Engineer: The target is an anti-sigma factor antagonist from the Terrabacteria group. Its sequence, numbered sequentially along the chain, is: MELDVRATRENGVCVLELHGEVDVYTSPALKERLVAAIEDGCNDIVVALDGVGFIDSSGLGVLVGGLRRAKERGGAIRLVCTRDNILKIFRITGLDKVFPTFATLEEAKEF
The binder is a nanobody, numbered the same way, and its starting sequence is: QVQLQESGGGLVQPGGSLRLSCAASGSTSGIVERGWYRQAPGKQRELVAAIASTGDTMYADSVKGRFTISRDNAKNTVYLQMNSLKPEDTAVYYCTALSRELLDLYWGQGTQVTVSS
The structures discussed here are modelled, and each effect on binding is a prediction from scoring those modelled interfaces, not a measurement.

Engineer: Take the first mutant, Asp56Ser in CDR2 with Leu102Thr in CDR3. Is its binding to the target increased, decreased or unchanged?

Analyst: Decreased, by a large predicted margin, so the parent sequence stays as it is. In the parent, the binder's Asp56 lies against the target's Ile92, while Leu102 only grazes the target's Arg68. With both substitutions in place, the model no longer settles on an interface it trusts. Serine is shorter than aspartate and has no charge, which may weaken the CDR2 contact, but the two changes can't be separated.

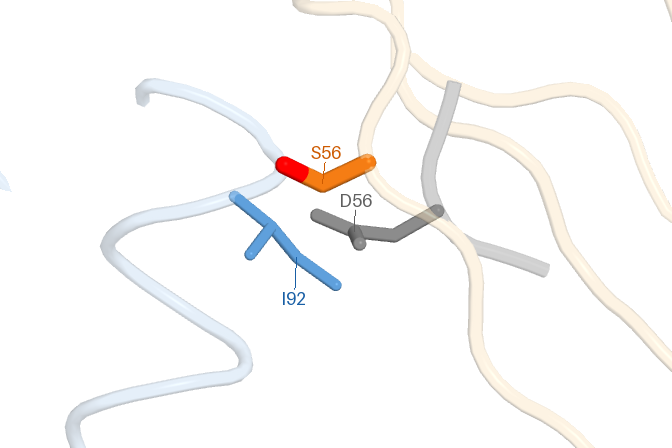
Close-up of Asp56Ser near the target's Ile92, with the old side chain in gray, the new one in orange and target residues in blue. Throughout, dashed lines are the polar contacts of just the one model drawn; the discussion ignores those that don't recur across predictions.

Engineer: Next is a single substitution in CDR2, Ala52Ser. In what direction, if any, does it move binding?

Analyst: Downward, and the predicted drop is large. The parent sequence is kept. Ala52 of the binder sits against Ile92 of the target, a greasy side chain. Serine is nearly as small as alanine but adds a polar hydroxyl, and the modelled interface loses its confidence. As nothing else changes, the loss belongs to this position. A likely reason is that a polar group suits the contact with isoleucine poorly.

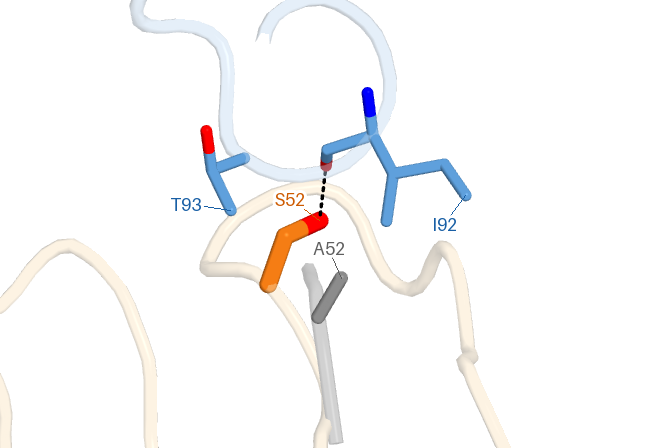
Close-up of Ala52Ser, with the target's Ile92 and Thr93.

Engineer: Does combining Ser53Leu in CDR2 with Leu105Ile in CDR3 cost us anything in binding?

Analyst: Yes, much of the binding is predicted to be lost, and the parent sequence carries on. Ser53 makes only a marginal contact with the target's Ile92, whereas Leu105 rests on the target's Ser57. No reliable interface is predicted for the mutant. Isoleucine is as greasy as leucine but branches closer to the backbone, so shape may matter at 105. The larger side chain at 53 could equally be to blame.

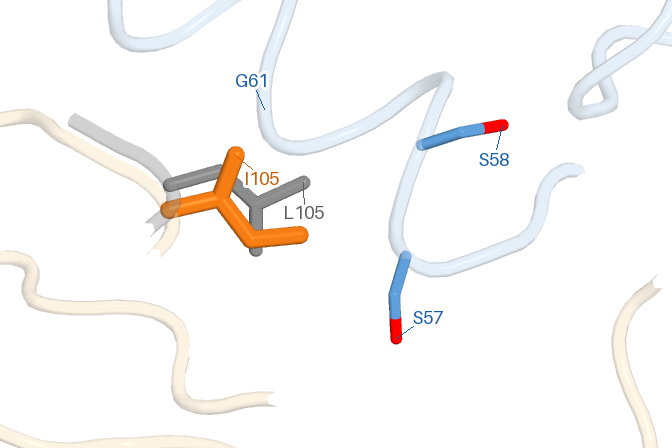
Close-up of Leu105Ile, with the target's Ser57, Ser58 and Gly61.

Engineer: Now two neighbours in CDR1, Val32Ile and Glu33Arg. Would this mutant bind better or worse than the parent?

Analyst: Far worse, according to the prediction, so neither substitution is carried forward. The parent's Val32 packs against the target's Thr93, and Glu33 hydrogen-bonds to the target's Ser57. The mutant has no dependable modelled contacts at either position. Val32Ile is a mild change, adding one carbon, while Glu33Arg swaps a negative charge for a positive one on a longer side chain. The second looks the more disruptive, though that is only an inference from a pair.

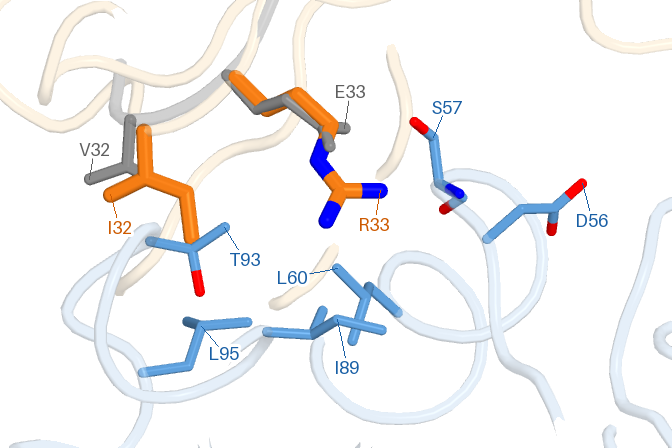
Close-up of Glu33Arg and Val32Ile laid onto the earlier design's pose, with the target's Asp56, Ser57, Leu60, Ile89, Thr93 and Leu95.

Engineer: In CDR3, Arg100Lys and Asp104Ser come together. Is binding increased, decreased or unchanged?

Analyst: Unchanged, as far as the prediction can tell, and the parent sequence is retained. The binder's Arg100 hydrogen-bonds to the backbone of the target's Gly94 and packs on Leu95 and Val98. Lys100 keeps only the Val98 contact. Asp104 forms a salt bridge with the target's Arg68, and Ser104 replaces it with a hydrogen bond. Lysine preserves the positive charge and serine still reaches Arg68, which may be why the pair is tolerated.

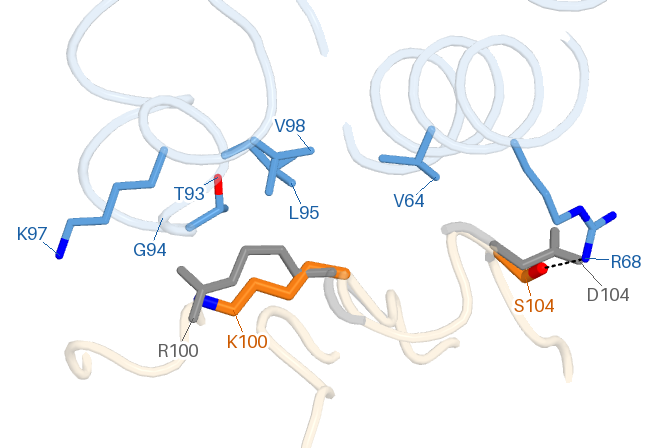
Close-up of Arg100Lys and Asp104Ser, with the target's Val64, Arg68, Thr93, Gly94, Leu95, Lys97 and Val98.

Engineer: What about Thr54Asp in CDR2 with Leu98Ser in CDR3? Which way does binding move, if at all?

Analyst: Steeply downward in the prediction, leaving the parent sequence in place. Thr54 packs on the target's Ile92 and Leu98 on the target's Leu60, so both substitutions touch greasy contacts. Asp54 brings a charge to one, and Ser98 is smaller and more polar at the other. Either could plausibly undo the interface, which the model can no longer place with confidence. The pair doesn't show which matters more.

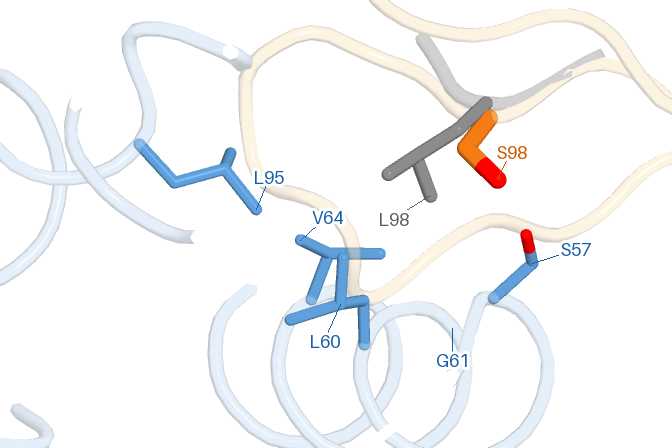
Close-up of Leu98Ser laid onto the earlier design's pose, with the target's Ser57, Leu60, Gly61, Val64 and Leu95.

Engineer: Leu98 comes up again, this time as Leu98Phe alongside Arg100Pro. Does that cost any binding?

Analyst: Yes, a large loss is predicted, and the parent sequence is unchanged. Leu98 covers the target's Leu60, while Arg100 bonds to the Gly94 backbone and lies along Leu95 and Val98. Phenylalanine stays greasy but is bulkier, and proline can offer neither arginine's charge nor its side-chain hydrogen bond. The mutant's interface can't be modelled reliably. Both changes are plausible causes, and their shares remain unknown.

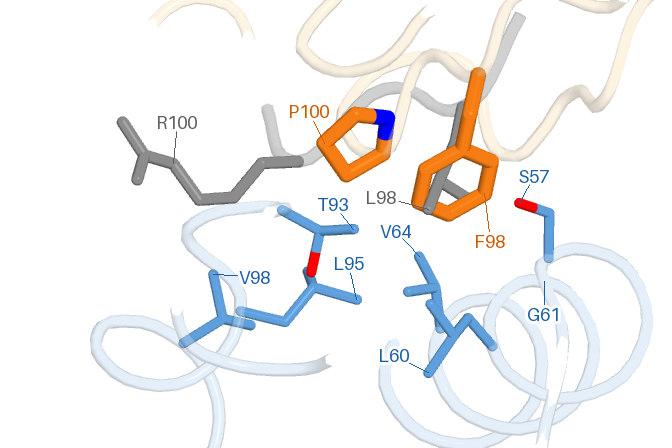
Close-up of Arg100Pro and Leu98Phe, with the target's Ser57, Leu60, Gly61, Val64, Thr93, Leu95 and Val98.

Engineer: Consider Leu103Tyr with Asp104Glu, side by side in CDR3. Does this mutant bind better or worse than the parent?

Analyst: Better, by a plain predicted margin, so both substitutions are carried forward into a new parent sequence. Leu103 had packed on the target's Val64, Leu67 and Arg68, with its own backbone hydrogen-bonded to Arg68. Tyr103 keeps the Val64 and Arg68 packing but loses the rest. Glu104 keeps the negative charge, yet the salt bridge to Arg68 is gone and it only brushes Val64. These contacts look poorer on paper and don't explain the gain.

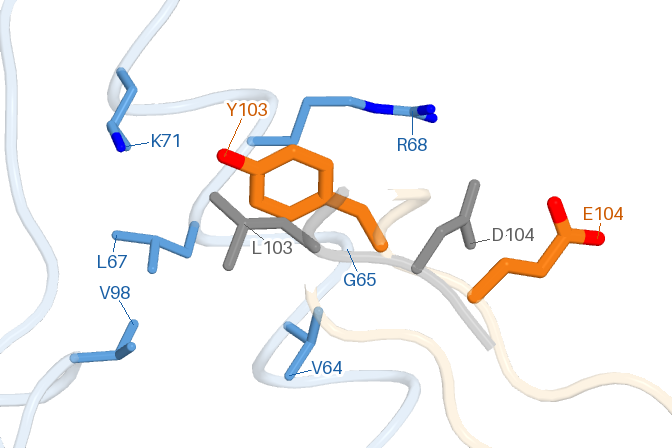
Close-up of Leu103Tyr and Asp104Glu, with the target's Val64, Gly65, Leu67, Arg68, Lys71 and Val98.

Engineer: Starting from that new parent, try Ser99Val and Tyr103Lys, both in CDR3. Is binding increased, decreased or unchanged?

Analyst: Decreased, and strongly so in the prediction. The parent with Tyr103 and Glu104 remains. Ser99 makes little contact, just touching the target's Val64, while Tyr103 packs on Val64 and Arg68. Lys103 would put a positive charge near the target's own positive Arg68, a likely source of repulsion. The model finds no trustworthy interface, and a contribution from Val99 can't be excluded.

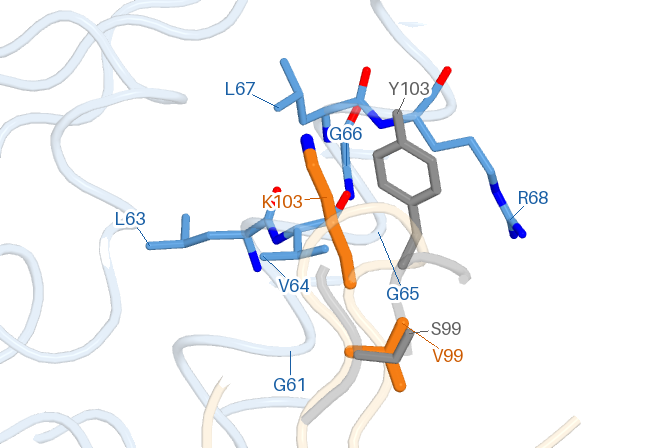
Close-up of Tyr103Lys and Ser99Val laid onto the earlier design's pose, with the target's Gly61, Leu63, Val64, Gly65, Gly66, Leu67 and Arg68.

Engineer: Then the opposite charge: Tyr103Glu, paired with Leu98Ile. In what direction does binding go?

Analyst: Downward again, with a large predicted loss, and the parent sequence holds its place. Glu103 could in principle attract the target's Arg68, but it gives up the aromatic ring that packed on Val64 and Arg68. Ile98 is as greasy as the leucine that covered the target's Leu60, only differently shaped. No secure interface emerges. Perhaps a charged group at 103 fits badly beside Val64, though Ile98 may share the blame.

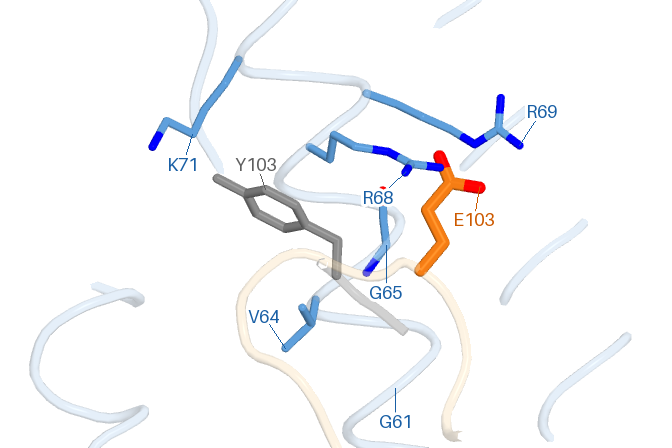
Close-up of Tyr103Glu laid onto the earlier design's pose, with the target's Gly61, Val64, Gly65, Arg68, Arg69 and Lys71.

Engineer: Does Ser99Gly together with Glu104Trp, again in CDR3, cost us binding?

Analyst: It does, heavily, if the prediction holds, so the parent sequence stays. Both original side chains make only slight contact with the target's Val64, so little direct packing is at stake. The contacts therefore don't account for the size of the loss. One possibility is that tryptophan, large and uncharged where glutamate was, crowds the loop. Gly99 changes too, and the mutant has no reliable pose to examine.

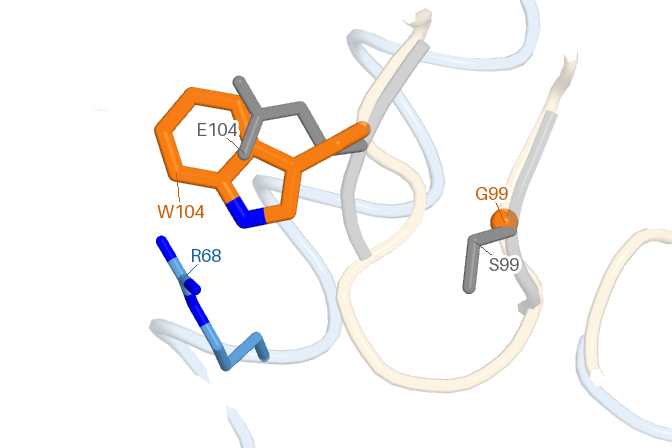
Close-up of Glu104Trp and Ser99Gly laid onto the earlier design's pose, with the target's Arg68.

Engineer: Tyr103Glu returns, now with Ser99Ile. Would this one bind better or worse than the parent?

Analyst: Much worse by prediction, and nothing is carried forward. Tyr103 again gives up its packing on the target's Val64 and Arg68, and Ser99, which hardly meets Val64, becomes a bulky greasy residue. The modelled interface is once more too uncertain to read. Glu103 has now come with two different partners and a large predicted loss each time. That makes it a suspect, but it has not been tested alone.

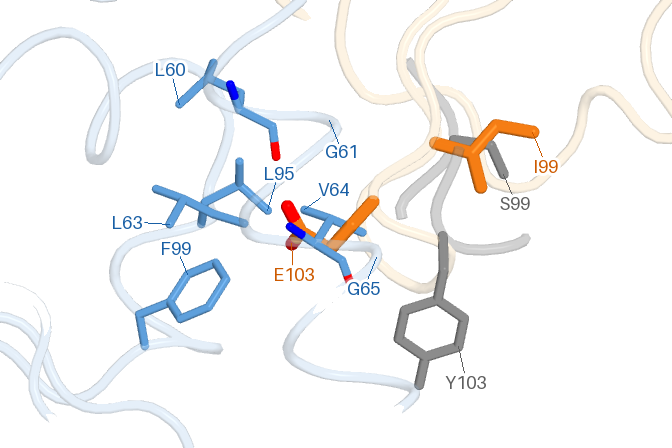
Close-up of Tyr103Glu and Ser99Ile laid onto the earlier design's pose, with the target's Leu60, Gly61, Leu63, Val64, Gly65, Leu95 and Phe99.

Engineer: Back in CDR2, take Ala52Leu with Asp56Ile, two greasier side chains facing Ile92. Is binding increased, decreased or unchanged?

Analyst: Decreased, with another large predicted loss, so Ala52 and Asp56 remain in the parent sequence. Both pack on the target's Ile92, and extra grease might seem welcome there. Yet the model can't place the mutant with confidence. Leucine is much larger than alanine and may not fit, while isoleucine removes the charge of Asp56. The pair leaves those two explanations tangled.

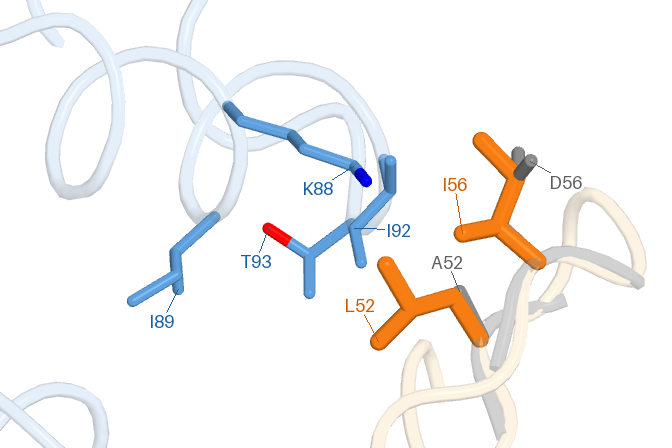
Close-up of Ala52Leu and Asp56Ile laid onto the earlier design's pose, with the target's Lys88, Ile89, Ile92 and Thr93.

Engineer: How about Leu98Thr and Arg100Ile in CDR3? Which way, if any, does binding move?

Analyst: Downward, by a plain rather than a large predicted margin, and the parent sequence is kept. Here the mutant's contacts can be read. Leu98 packed on the target's Leu60, but Thr98 only skims Ser57. Arg100 packed on Leu95 and Val98, and Ile100 keeps both and adds Val64. The lost Leu60 contact fits the drop, as threonine is smaller and more polar than leucine, though losing arginine's charge could also contribute.

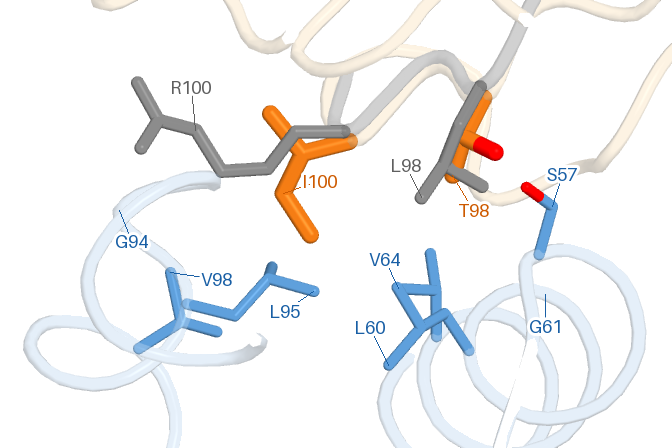
Close-up of Arg100Ile and Leu98Thr, with the target's Ser57, Leu60, Gly61, Val64, Gly94, Leu95 and Val98.

Engineer: Does Asp56Gln in CDR2 with Leu105Val in CDR3 cost anything?

Analyst: Yes, most likely a great deal of binding, so the parent sequence stands. Asp56 packs on the target's Ile92, and Leu105 on the target's Ser57 and Ser58. Gln56 is polar but uncharged, and Val105 is greasy but shorter than leucine. Either might loosen its contact, and no convincing interface is modelled for the two together.

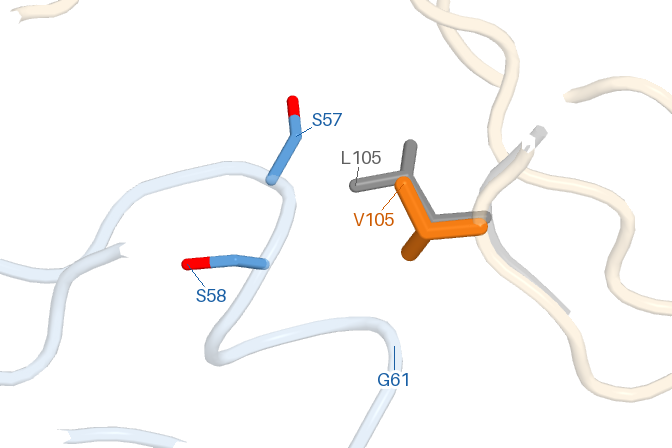
Close-up of Leu105Val, with the target's Ser57, Ser58 and Gly61.

Engineer: Now Glu33Tyr in CDR1 with Leu102Phe in CDR3. Does the mutant bind better or worse than the parent?

Analyst: Far worse in the prediction, so Glu33 and Leu102 are both retained. Glu33 hydrogen-bonds to the target's Ser57, and Leu102 has only a faint contact with Arg68. Tyrosine could still form hydrogen bonds, but its ring is bulky, and Phe102 adds bulk as well. Crowding is a reasonable guess. The mutant has no confident interface that would confirm it or assign it to one position.

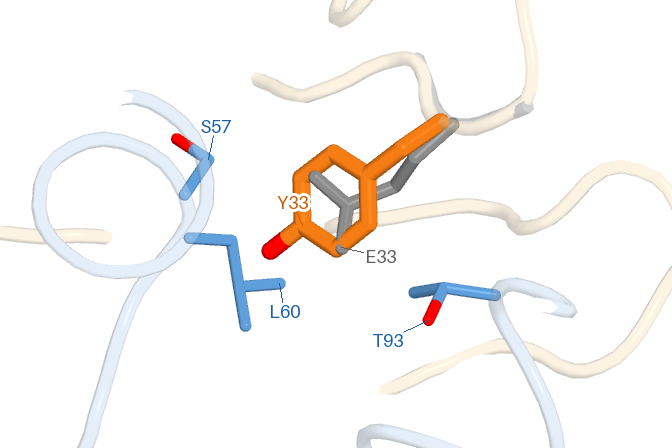
Close-up of Glu33Tyr, with the target's Ser57, Leu60 and Thr93.

Engineer: Next, Met58Gln in CDR2 with Tyr103Leu in CDR3, which puts the original leucine back at 103. Is binding increased, decreased or unchanged?

Analyst: Increased, by a plain predicted margin, and both substitutions enter the new parent sequence. Met58 had packed on the target's Ile89, and Gln58 packs on Phe54 instead. Leu103 regains Leu67 alongside Val64 and Arg68, and its backbone again hydrogen-bonds to Arg68. The fuller greasy contact at 103 may help, but the share due to Gln58 is unresolved. One blemish is that the binder's Arg100 now sits near the target's Lys97, which is also positive.

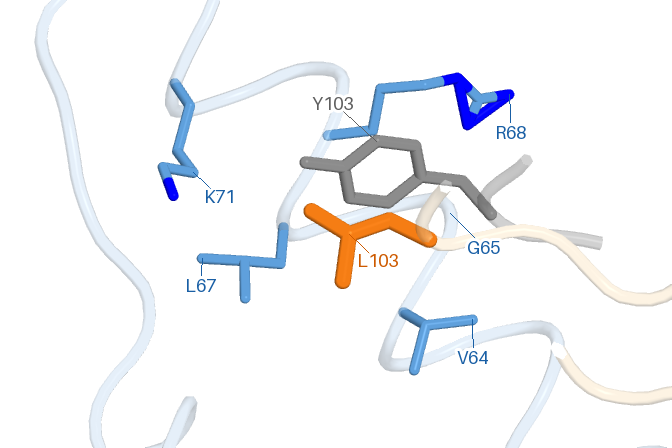
Close-up of Tyr103Leu, with the target's Val64, Gly65, Leu67, Arg68 and Lys71.

Engineer: From this newest parent, consider Glu33Met alone, in CDR1. In what direction does it move binding?

Analyst: Upward, and by a large predicted margin, so Met33 is carried forward. Glu33 had hydrogen-bonded to the target's Ser57. Met33 gives that up and packs on Thr93 instead, beside the binder's Val32. Elsewhere, Gln58 gains a hydrogen bond to the backbone of the target's Ile55. The substitution is tested alone, so the gain is its own. A likely reason is that an uncharged, flexible, greasy side chain suits this spot better than a charged one.

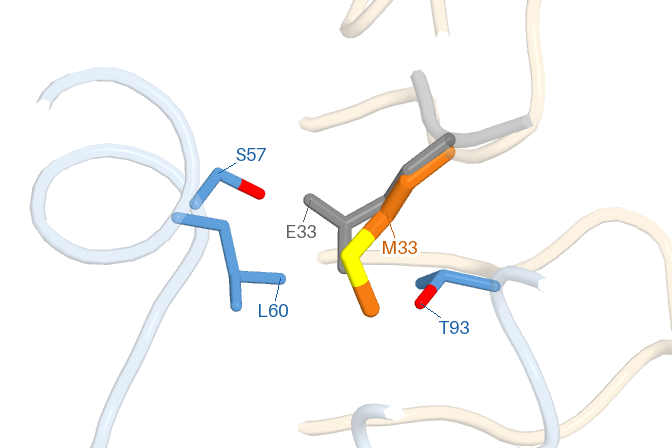
Close-up of Glu33Met, with the target's Ser57, Leu60 and Thr93.

Engineer: Which sequence is the overall best, then, and how does it differ from the start?

Analyst: It is the Glu33Met mutant, predicted to bind far better than the starting design. It differs from the start at three positions: Met33, Gln58 and Glu104. Its full sequence is: QVQLQESGGGLVQPGGSLRLSCAASGSTSGIVMRGWYRQAPGKQRELVAAIASTGDTQYADSVKGRFTISRDNAKNTVYLQMNSLKPEDTAVYYCTALSRELLELYWGQGTQVTVSS

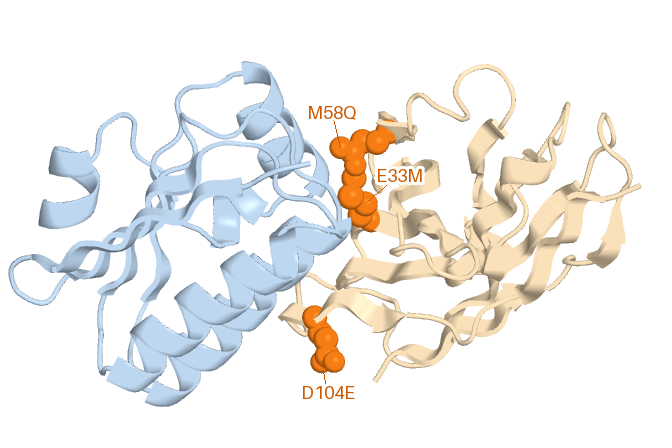
The whole final complex, with the target in pale blue, the binder in pale orange and the side chains that differ from the start as orange spheres.

Engineer: What does this target want from a binder?

Analyst: The predictions favor small or greasy side chains at the centre, with a few well-placed polar ones around them. In CDR1, Val32 and Met33 pack on the target's Thr93. Position 33 favors methionine over glutamate, while arginine and tyrosine fared badly there, each with a partner.

In CDR2, Ala52, Thr54 and Asp56 gather around the target's Ile92. Keep 52 small and nonpolar: serine alone is predicted to be costly, and leucine failed in a pair. Keep the aspartate at 56, which in the final model also forms a salt bridge with the target's Lys88. Serine, isoleucine and glutamine all lack its charge, and all came with large losses, though always in pairs. Gln58 is worth keeping for its bond to the Ile55 backbone, although its own effect was never isolated.

In CDR3, leucine looks best at 98, against the target's Leu60, and at 105, against Ser57. Every replacement tried at either position was predicted to weaken binding, always with a partner. Position 103 needs leucine or, less favorably, tyrosine against Val64 and Arg68; avoid lysine and glutamate. Arg100 reaches the Gly94 backbone, Leu95 and Val98. Lysine seems tolerable there, while proline and isoleucine came with losses. Position 104 is more forgiving of small or acidic residues, but tryptophan is a risk.

Engineer: And what is the safest general habit?

Analyst: Treat the modest contacts with respect too. Changes at 99 and 102 all came with large predicted losses, even though those residues hardly touch the target. Since each had a partner, test them singly before blaming either position.